Client: The target is a bacterial SagB-type dehydrogenase domain-containing protein: MYPLQLYLVVGTVQDLTPGVYGYHPDRHHLVLIQRSDRRNLLASAAFGQDWLANAAAIVVFAADYNRTTRKYGESGKRYVHMKAGHAGQNLFLQAGALDLITVIVGDFDDEEIANVLGLPVQEQSLILMPIGRKQ

My starting nanobody is: QVQLVESGGGLVQAGGSLRLSCAASGYTSSIFIIGWFRQAPGKEREGVAAMFVPISITLYADSVKGRFTISRDKGKNTVYLQMDSLKPEDTATYYCAALLLDEEEGFNLQWGQGTQVTVSS

Predicted structure:
Amino acid sequence: MYPLQLYLVVGTVQDLTPGVYGYHPDRHHLVLIQRSDRRNLLASAAFGQDWLANAAAIVVFAADYNRTTRKYGESGKRYVHMKAGHAGQNLFLQAGALDLITVIVGDFDDEEIANVLGLPVQEQSLILMPIGRKQ
Amino acid sequence: QVQLVESGGGLVQAGGSLRLSCAASGYTSSIFIIGWFRQAPGKEREGVAAMFVPISITLYADSVKGRFTISRDKGKNTVYLQMDSLKPEDTATYYCAALLLDEEEGFNLQWGQGTQVTVSS
């Protein structure tokens, strides 16, 4: 069971208003959560990694700790981190076969990211994956 | 299950054009990334062009930028690769691949069977 939720921090994308979107893969559906281009705020929350703001969009993988903590108690946080790491490694290996994804970012301030994205209190960001570049 | 079927390969003179198609069929899955890879004899498979489907961002290998264009027919689950200004070094087997996201099982990578592109001098 994957406890992961996906968010898109959208900047420069044709026909799509900049903002933070929740992504629902089973319906191919975007839900606007936060207006405005928040890529610079995200870069700041990632300890000043300003190159993140050059991406057209940034995929954020977040976890809902309540689903996992209810099942595994306090060890649930470790389990979620292991599943997120496994998901990131699988995505990087498979997307590396696509040779088009260059970076996965795991170093950032957890509370600042949550504020930038408007995450529910039970969710925590785990990794960031920039997609495309503004050129 | 999802099946990917490529078509449109063939023999073409350098400087010519081909258009590849990738038709997706089978059970519904969320396609997250879909794109084209190629493998020439004796070389590793490499990414050529891809689309990040949720917001339709396209990505290209440096070797094909400006010459190849990926596009999608939203109504038919079909992805195209328009290949212009073809060079002999573009000769390869071209594969369609889709990275599927299933909320329960996570990411799954599916490959097509491949179609041959041969570019003669």

How does it sit?

Consultant: All structures and outcomes here are a model's predictions and may differ from real binding. Numbering is sequential along each chain, with no antibody scheme. The nanobody covers a largely hydrophobic face of strands and helices. CDR1 lies by the target's Tyr23 and Pro25, CDR2 spans Leu8, Val13 and Ile131, and CDR3 reaches Leu6, Phe61 and Gln94. The nanobody's framework Phe37 meets target Leu98.

Client: What does F32W/F107W do? Binder Phe32 rests on the target's Leu6 and Tyr23, and binder Phe107 on its Phe61.

Consultant: The mutant is predicted to bind more weakly. It has no reliable placement, so new contacts cannot be read. One or both larger rings may not fit.

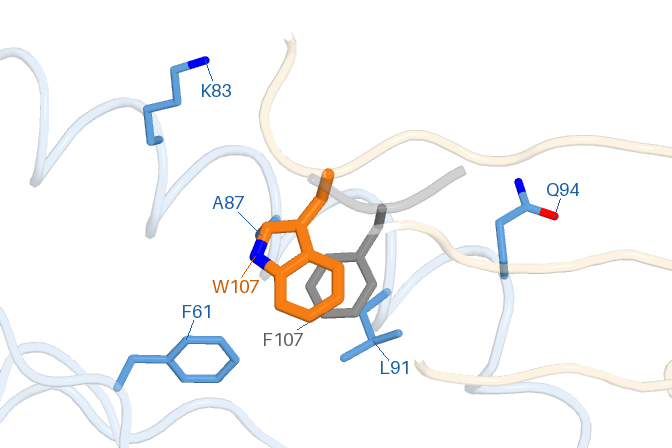
F107W near target Phe61 and Leu91, with the old side chain gray, the new one orange and target residues blue. The close-ups each come from a single predicted structure, whose polar contacts are dashed; the text follows the consensus of the predictions, so the two can differ.

Client: And L99P/L109P in CDR3? The leucines graze target Leu91 and lean on target Gln94, respectively.

Consultant: The predicted effect is negative, and the docking becomes uncertain. Proline restricts the backbone and lacks an amide hydrogen, so either edit could distort the loop.

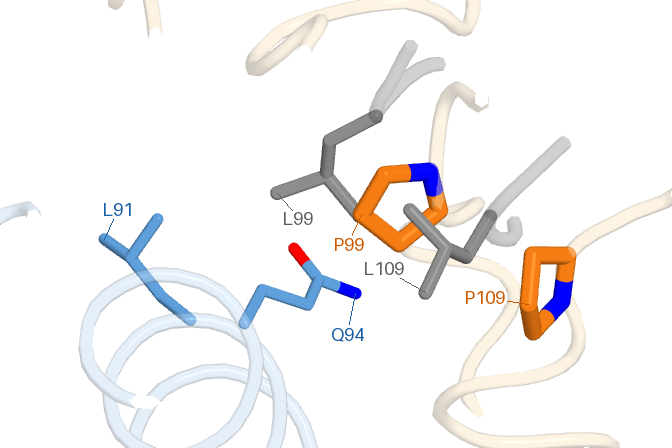
L99P/L109P beside target Leu91 and Gln94.

Client: What about I33R/F52V? Binder Ile33 only brushes target Ile101, while binder Phe52 covers target Leu8, Val59 and Ile131.

Consultant: The score is about level with the parent's. The nanobody shifts, and its Arg33 hydrogen-bonds to target Gln94 and the Leu91 backbone, while its Val52 keeps only Ile131. New polar contacts may offset lost packing.

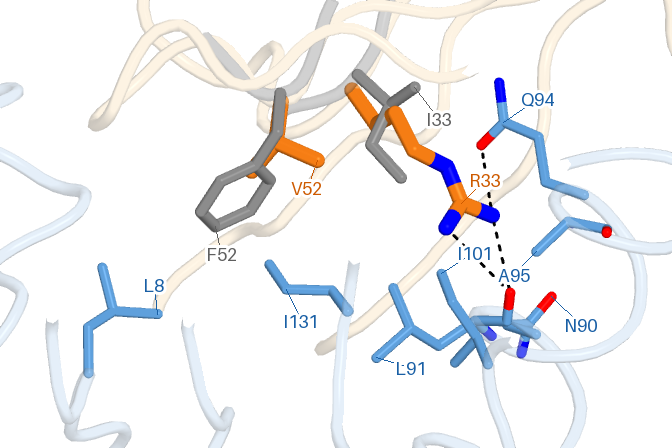
I33R/F52V among target Leu91, Gln94 and Ile131.

Client: Suppose that isoleucine is edited in I33Y/L101Y. Binder Leu101 lies against target Leu6 and Pro25.

Consultant: Predicted binding hardly changes. The binder's Tyr33 packs against target Ile101 and Ile131, and its Tyr101 keeps the leucine's partners. Both rings seem to fit without net benefit.

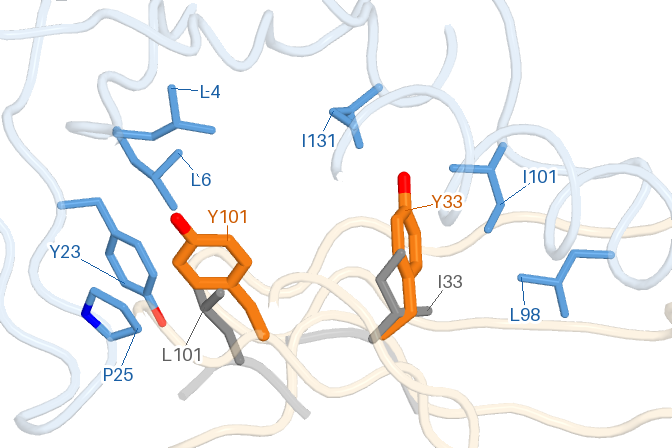
I33Y/L101Y with target Leu6, Pro25, Ile101 and Ile131.

Client: How does I55V fare? This CDR2 isoleucine touches target Val13 and Leu16.

Consultant: The predicted effect is neutral. Valine reaches both partners, so the missing carbon appears dispensable.

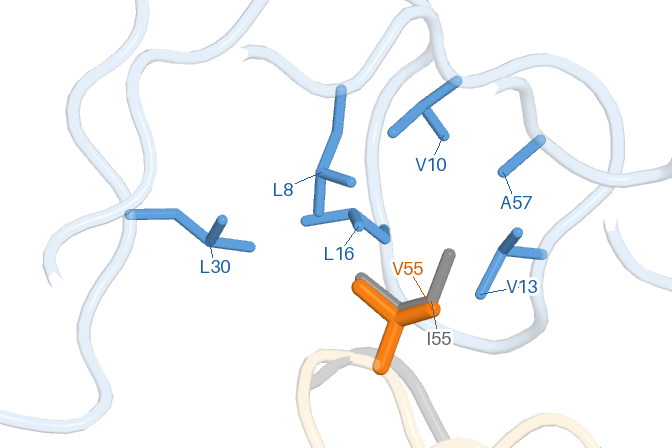
I55V near target Val13 and Leu16.

Client: And F107K, replacing the ring that meets target Phe61?

Consultant: By the model, it is about as likely to bind as the parent. The lysine finds no lasting partner, but the nanobody shifts and its Phe32 takes up target Phe61, which may compensate.

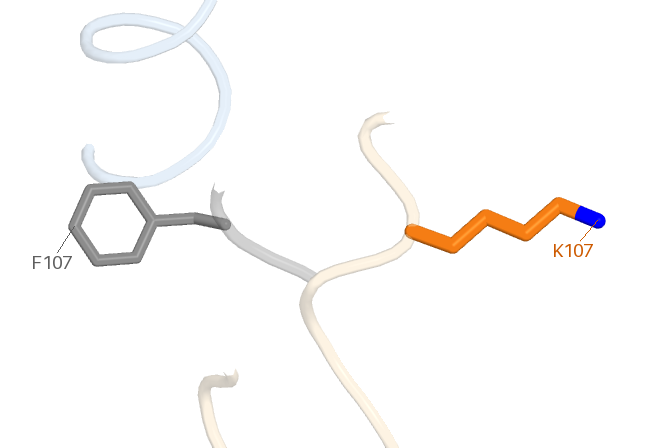
F107K, with the old binder overlaid on the new pose and no target residue near enough to show.

Client: What of P54A/I55Y? Binder Pro54 sits on target Tyr23, and its neighbor Ile55 on target Val13 and Leu16.

Consultant: This mutant is far less likely to bind, by the model, which cannot place it with confidence. Losing proline may loosen CDR2, or tyrosine may crowd the site; the pair cannot tell us which.

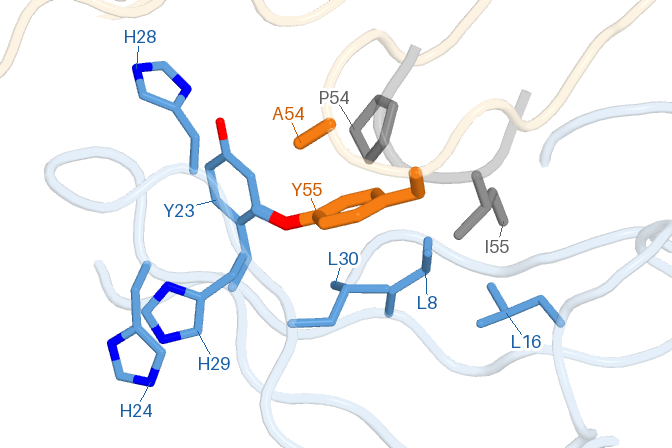
P54A/I55Y by target Leu16 and Tyr23.

Client: F52Y adds a hydroxyl to the ring over target Leu8, Val59 and Ile131. What follows?

Consultant: It is inferior by the score. Tyrosine retains only Ile131, but so does valine in the neutral I33R/F52V. The cost may therefore come from pushing a hydroxyl into a greasy site.

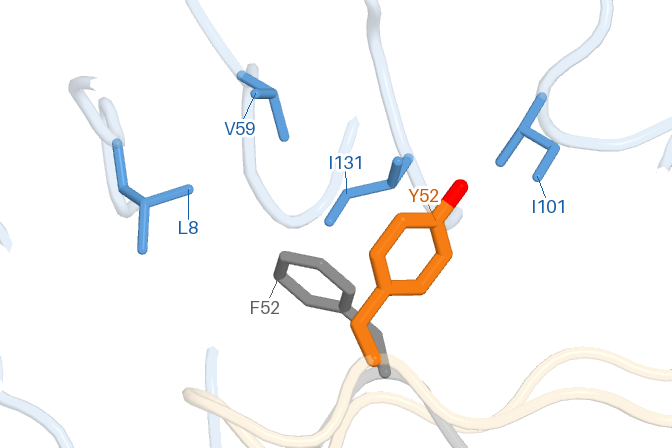
F52Y among target Leu8, Val59 and Ile131.

Client: How about I33Y alone, where the isoleucine skims target Ile101?

Consultant: It is predicted to bind about as tightly as the parent. The ring again meets target Ile101 and Ile131, and the backbone of binder Phe107 gains a hydrogen bond to target Asn90. Extra contacts evidently need not help.

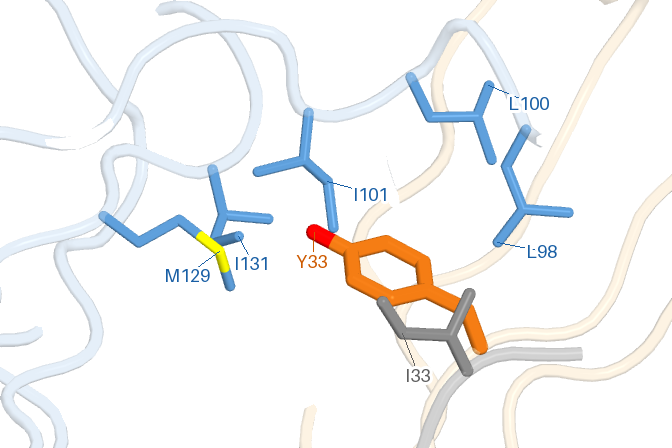
I33Y beside target Ile101 and Ile131.

Client: And I57L? That CDR2 isoleucine contacts target Val13 and Ile131.

Consultant: The mutant is predicted to bind more tightly and becomes the parent. Leucine settles on target Ala56. Binder Ile55 trades target Val13 for Val10, while binder Leu101 and Glu103 reach target Met1, the latter through a backbone hydrogen bond. Branching farther from the backbone may let CDR2 seat more comfortably.

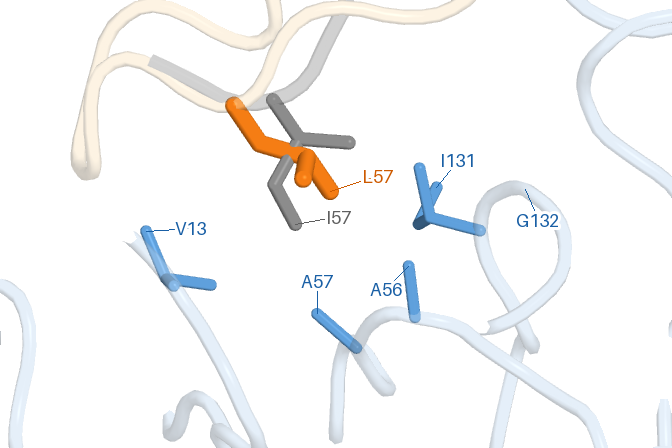
I57L near target Val13, Ala56 and Ile131.

Client: What does F52N/L59Q do to this parent? Its Phe52 touches target Leu8 and Ile131, and its Leu59 touches target Leu100 and Gly132.

Consultant: The predicted effect is strongly negative, with no dependable binding arrangement. Polar amides probably suit this hydrophobic patch poorly, though neither edit can be blamed alone.

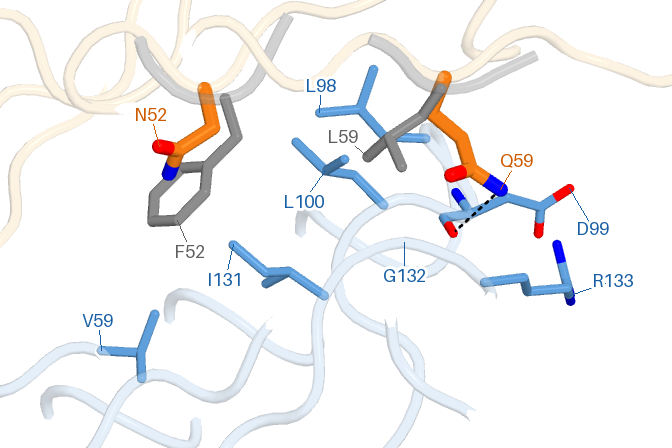
F52N/L59Q around target Leu100, Ile131 and Gly132.

Client: And I55M/L109Y? Binder Ile55 now rests on target Val10 and Leu16, and binder Leu109 packs against target Gln94 and hydrogen-bonds to it through the backbone.

Consultant: The model expects weaker binding. Methionine adds target Leu8, Val13 and Ala57, and tyrosine hydrogen-bonds to the backbone of target Asn90 and Gln94. However, CDR3 loses target Met1, and binder Phe107 loses target Leu91. The larger side chains may displace the loop, but the contacts leave the cause unclear.

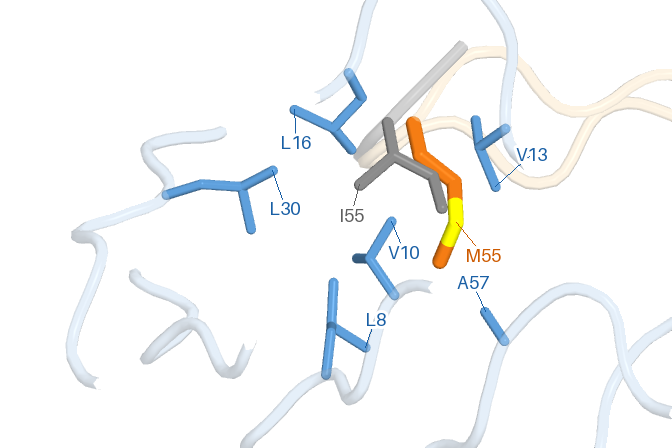
I55M among target Leu8, Val10, Val13, Leu16 and Ala57.

Client: What about S29T, at a CDR1 serine that just grazes target Pro25 and His28?

Consultant: The score is essentially unchanged. Threonine makes no persistent contact, suggesting a peripheral position.

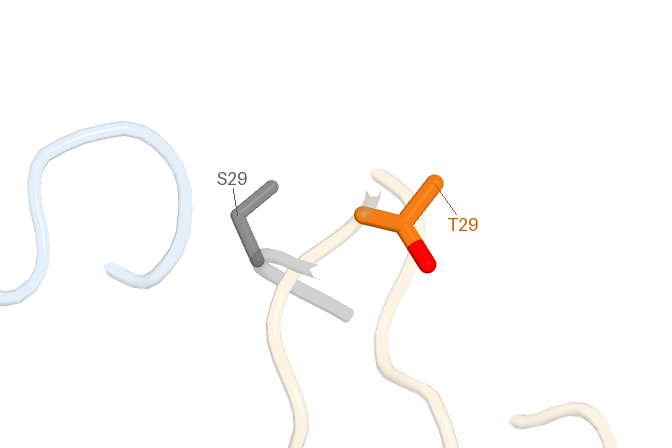
S29T, with the old binder overlaid on the new pose and no target residue in drawing range.

Client: And F32S? In this parent, Phe32 lies against target Tyr23 and Leu91.

Consultant: It is predicted to bind much more weakly, and no convincing pose emerges. This single edit points to the ring as an anchor that a small polar side chain cannot replace.

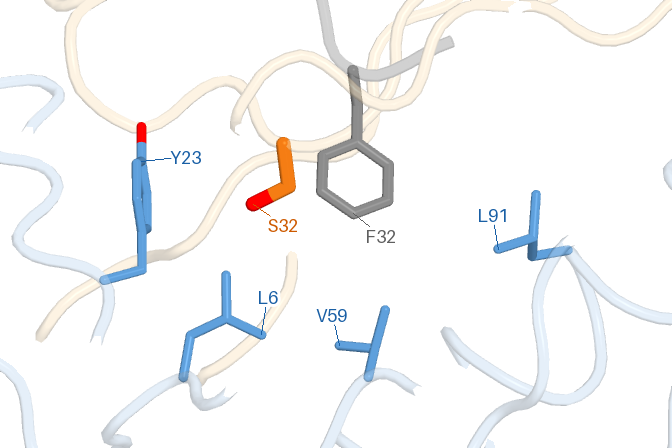
F32S near target Tyr23 and Leu91.

Client: How does A50V/L101Y do? Binder Ala50 touches target Leu100, and binder Leu101 touches target Met1 and Pro25.

Consultant: It is far superior by the score and becomes the parent. Binder Tyr101 hydrogen-bonds to target Tyr2 and packs against Tyr2, Leu6 and Pro25. Binder Val50 only skims target Leu98 and Leu100, while the backbone of binder Gly47 gains a hydrogen bond to target Asp99. Tyrosine may secure CDR3, but L101Y brings no gain alongside I33Y on the earlier parent, and valine could reseat the interface. Neither earns sole credit.

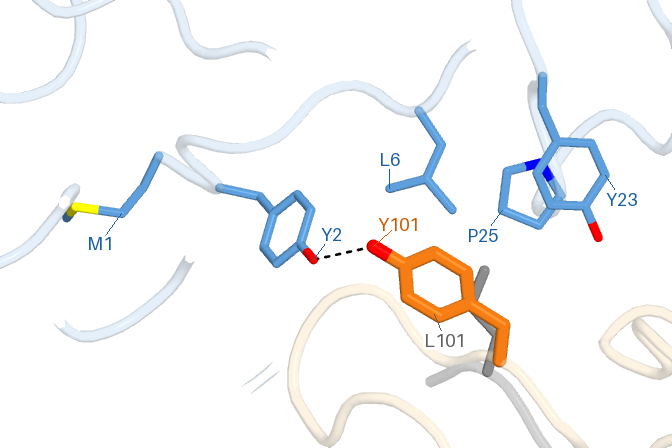
L101Y with target Tyr2, Leu6 and Pro25.

Client: Which design comes out best overall?

Consultant: The one carrying A50V/I57L/L101Y: QVQLVESGGGLVQAGGSLRLSCAASGYTSSIFIIGWFRQAPGKEREGVAVMFVPISLTLYADSVKGRFTISRDKGKNTVYLQMDSLKPEDTATYYCAALLYDEEEGFNLQWGQGTQVTVSS

It is predicted to bind much more tightly than the start, with moderate confidence in its interface.

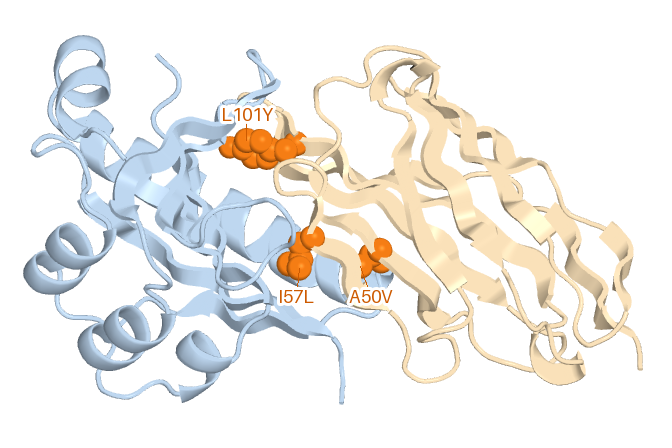
The final complex, with the target pale blue, the binder pale orange and the changed side chains as orange spheres.

Client: So what does this target want from a binder?

Consultant: The predictions favor hydrophobic coverage with a few hydrogen bonds. Keep binder Phe32 over target Leu8, Tyr23 and Val59, and a nonpolar side chain, preferably phenylalanine, at binder position 52 against target Ile131. In CDR2, they favor Leu57 by target Ala56 and isoleucine or valine at 55, with Pro54 and Leu59 safest retained. Binder Val50 and Tyr101 are favored as a pair, the tyrosine meeting target Tyr2, and binder Leu99 and Leu109 cover target Gln94 and Leu98.

Binder positions 29, 33 and 107 tolerate some change. Avoid serine at 32 and tyrosine at 52. Be wary of paired prolines in CDR3, paired amides at 52 and 59, and combinations that enlarge 32 or 55. A design that touches more of the target is not necessarily predicted to bind better.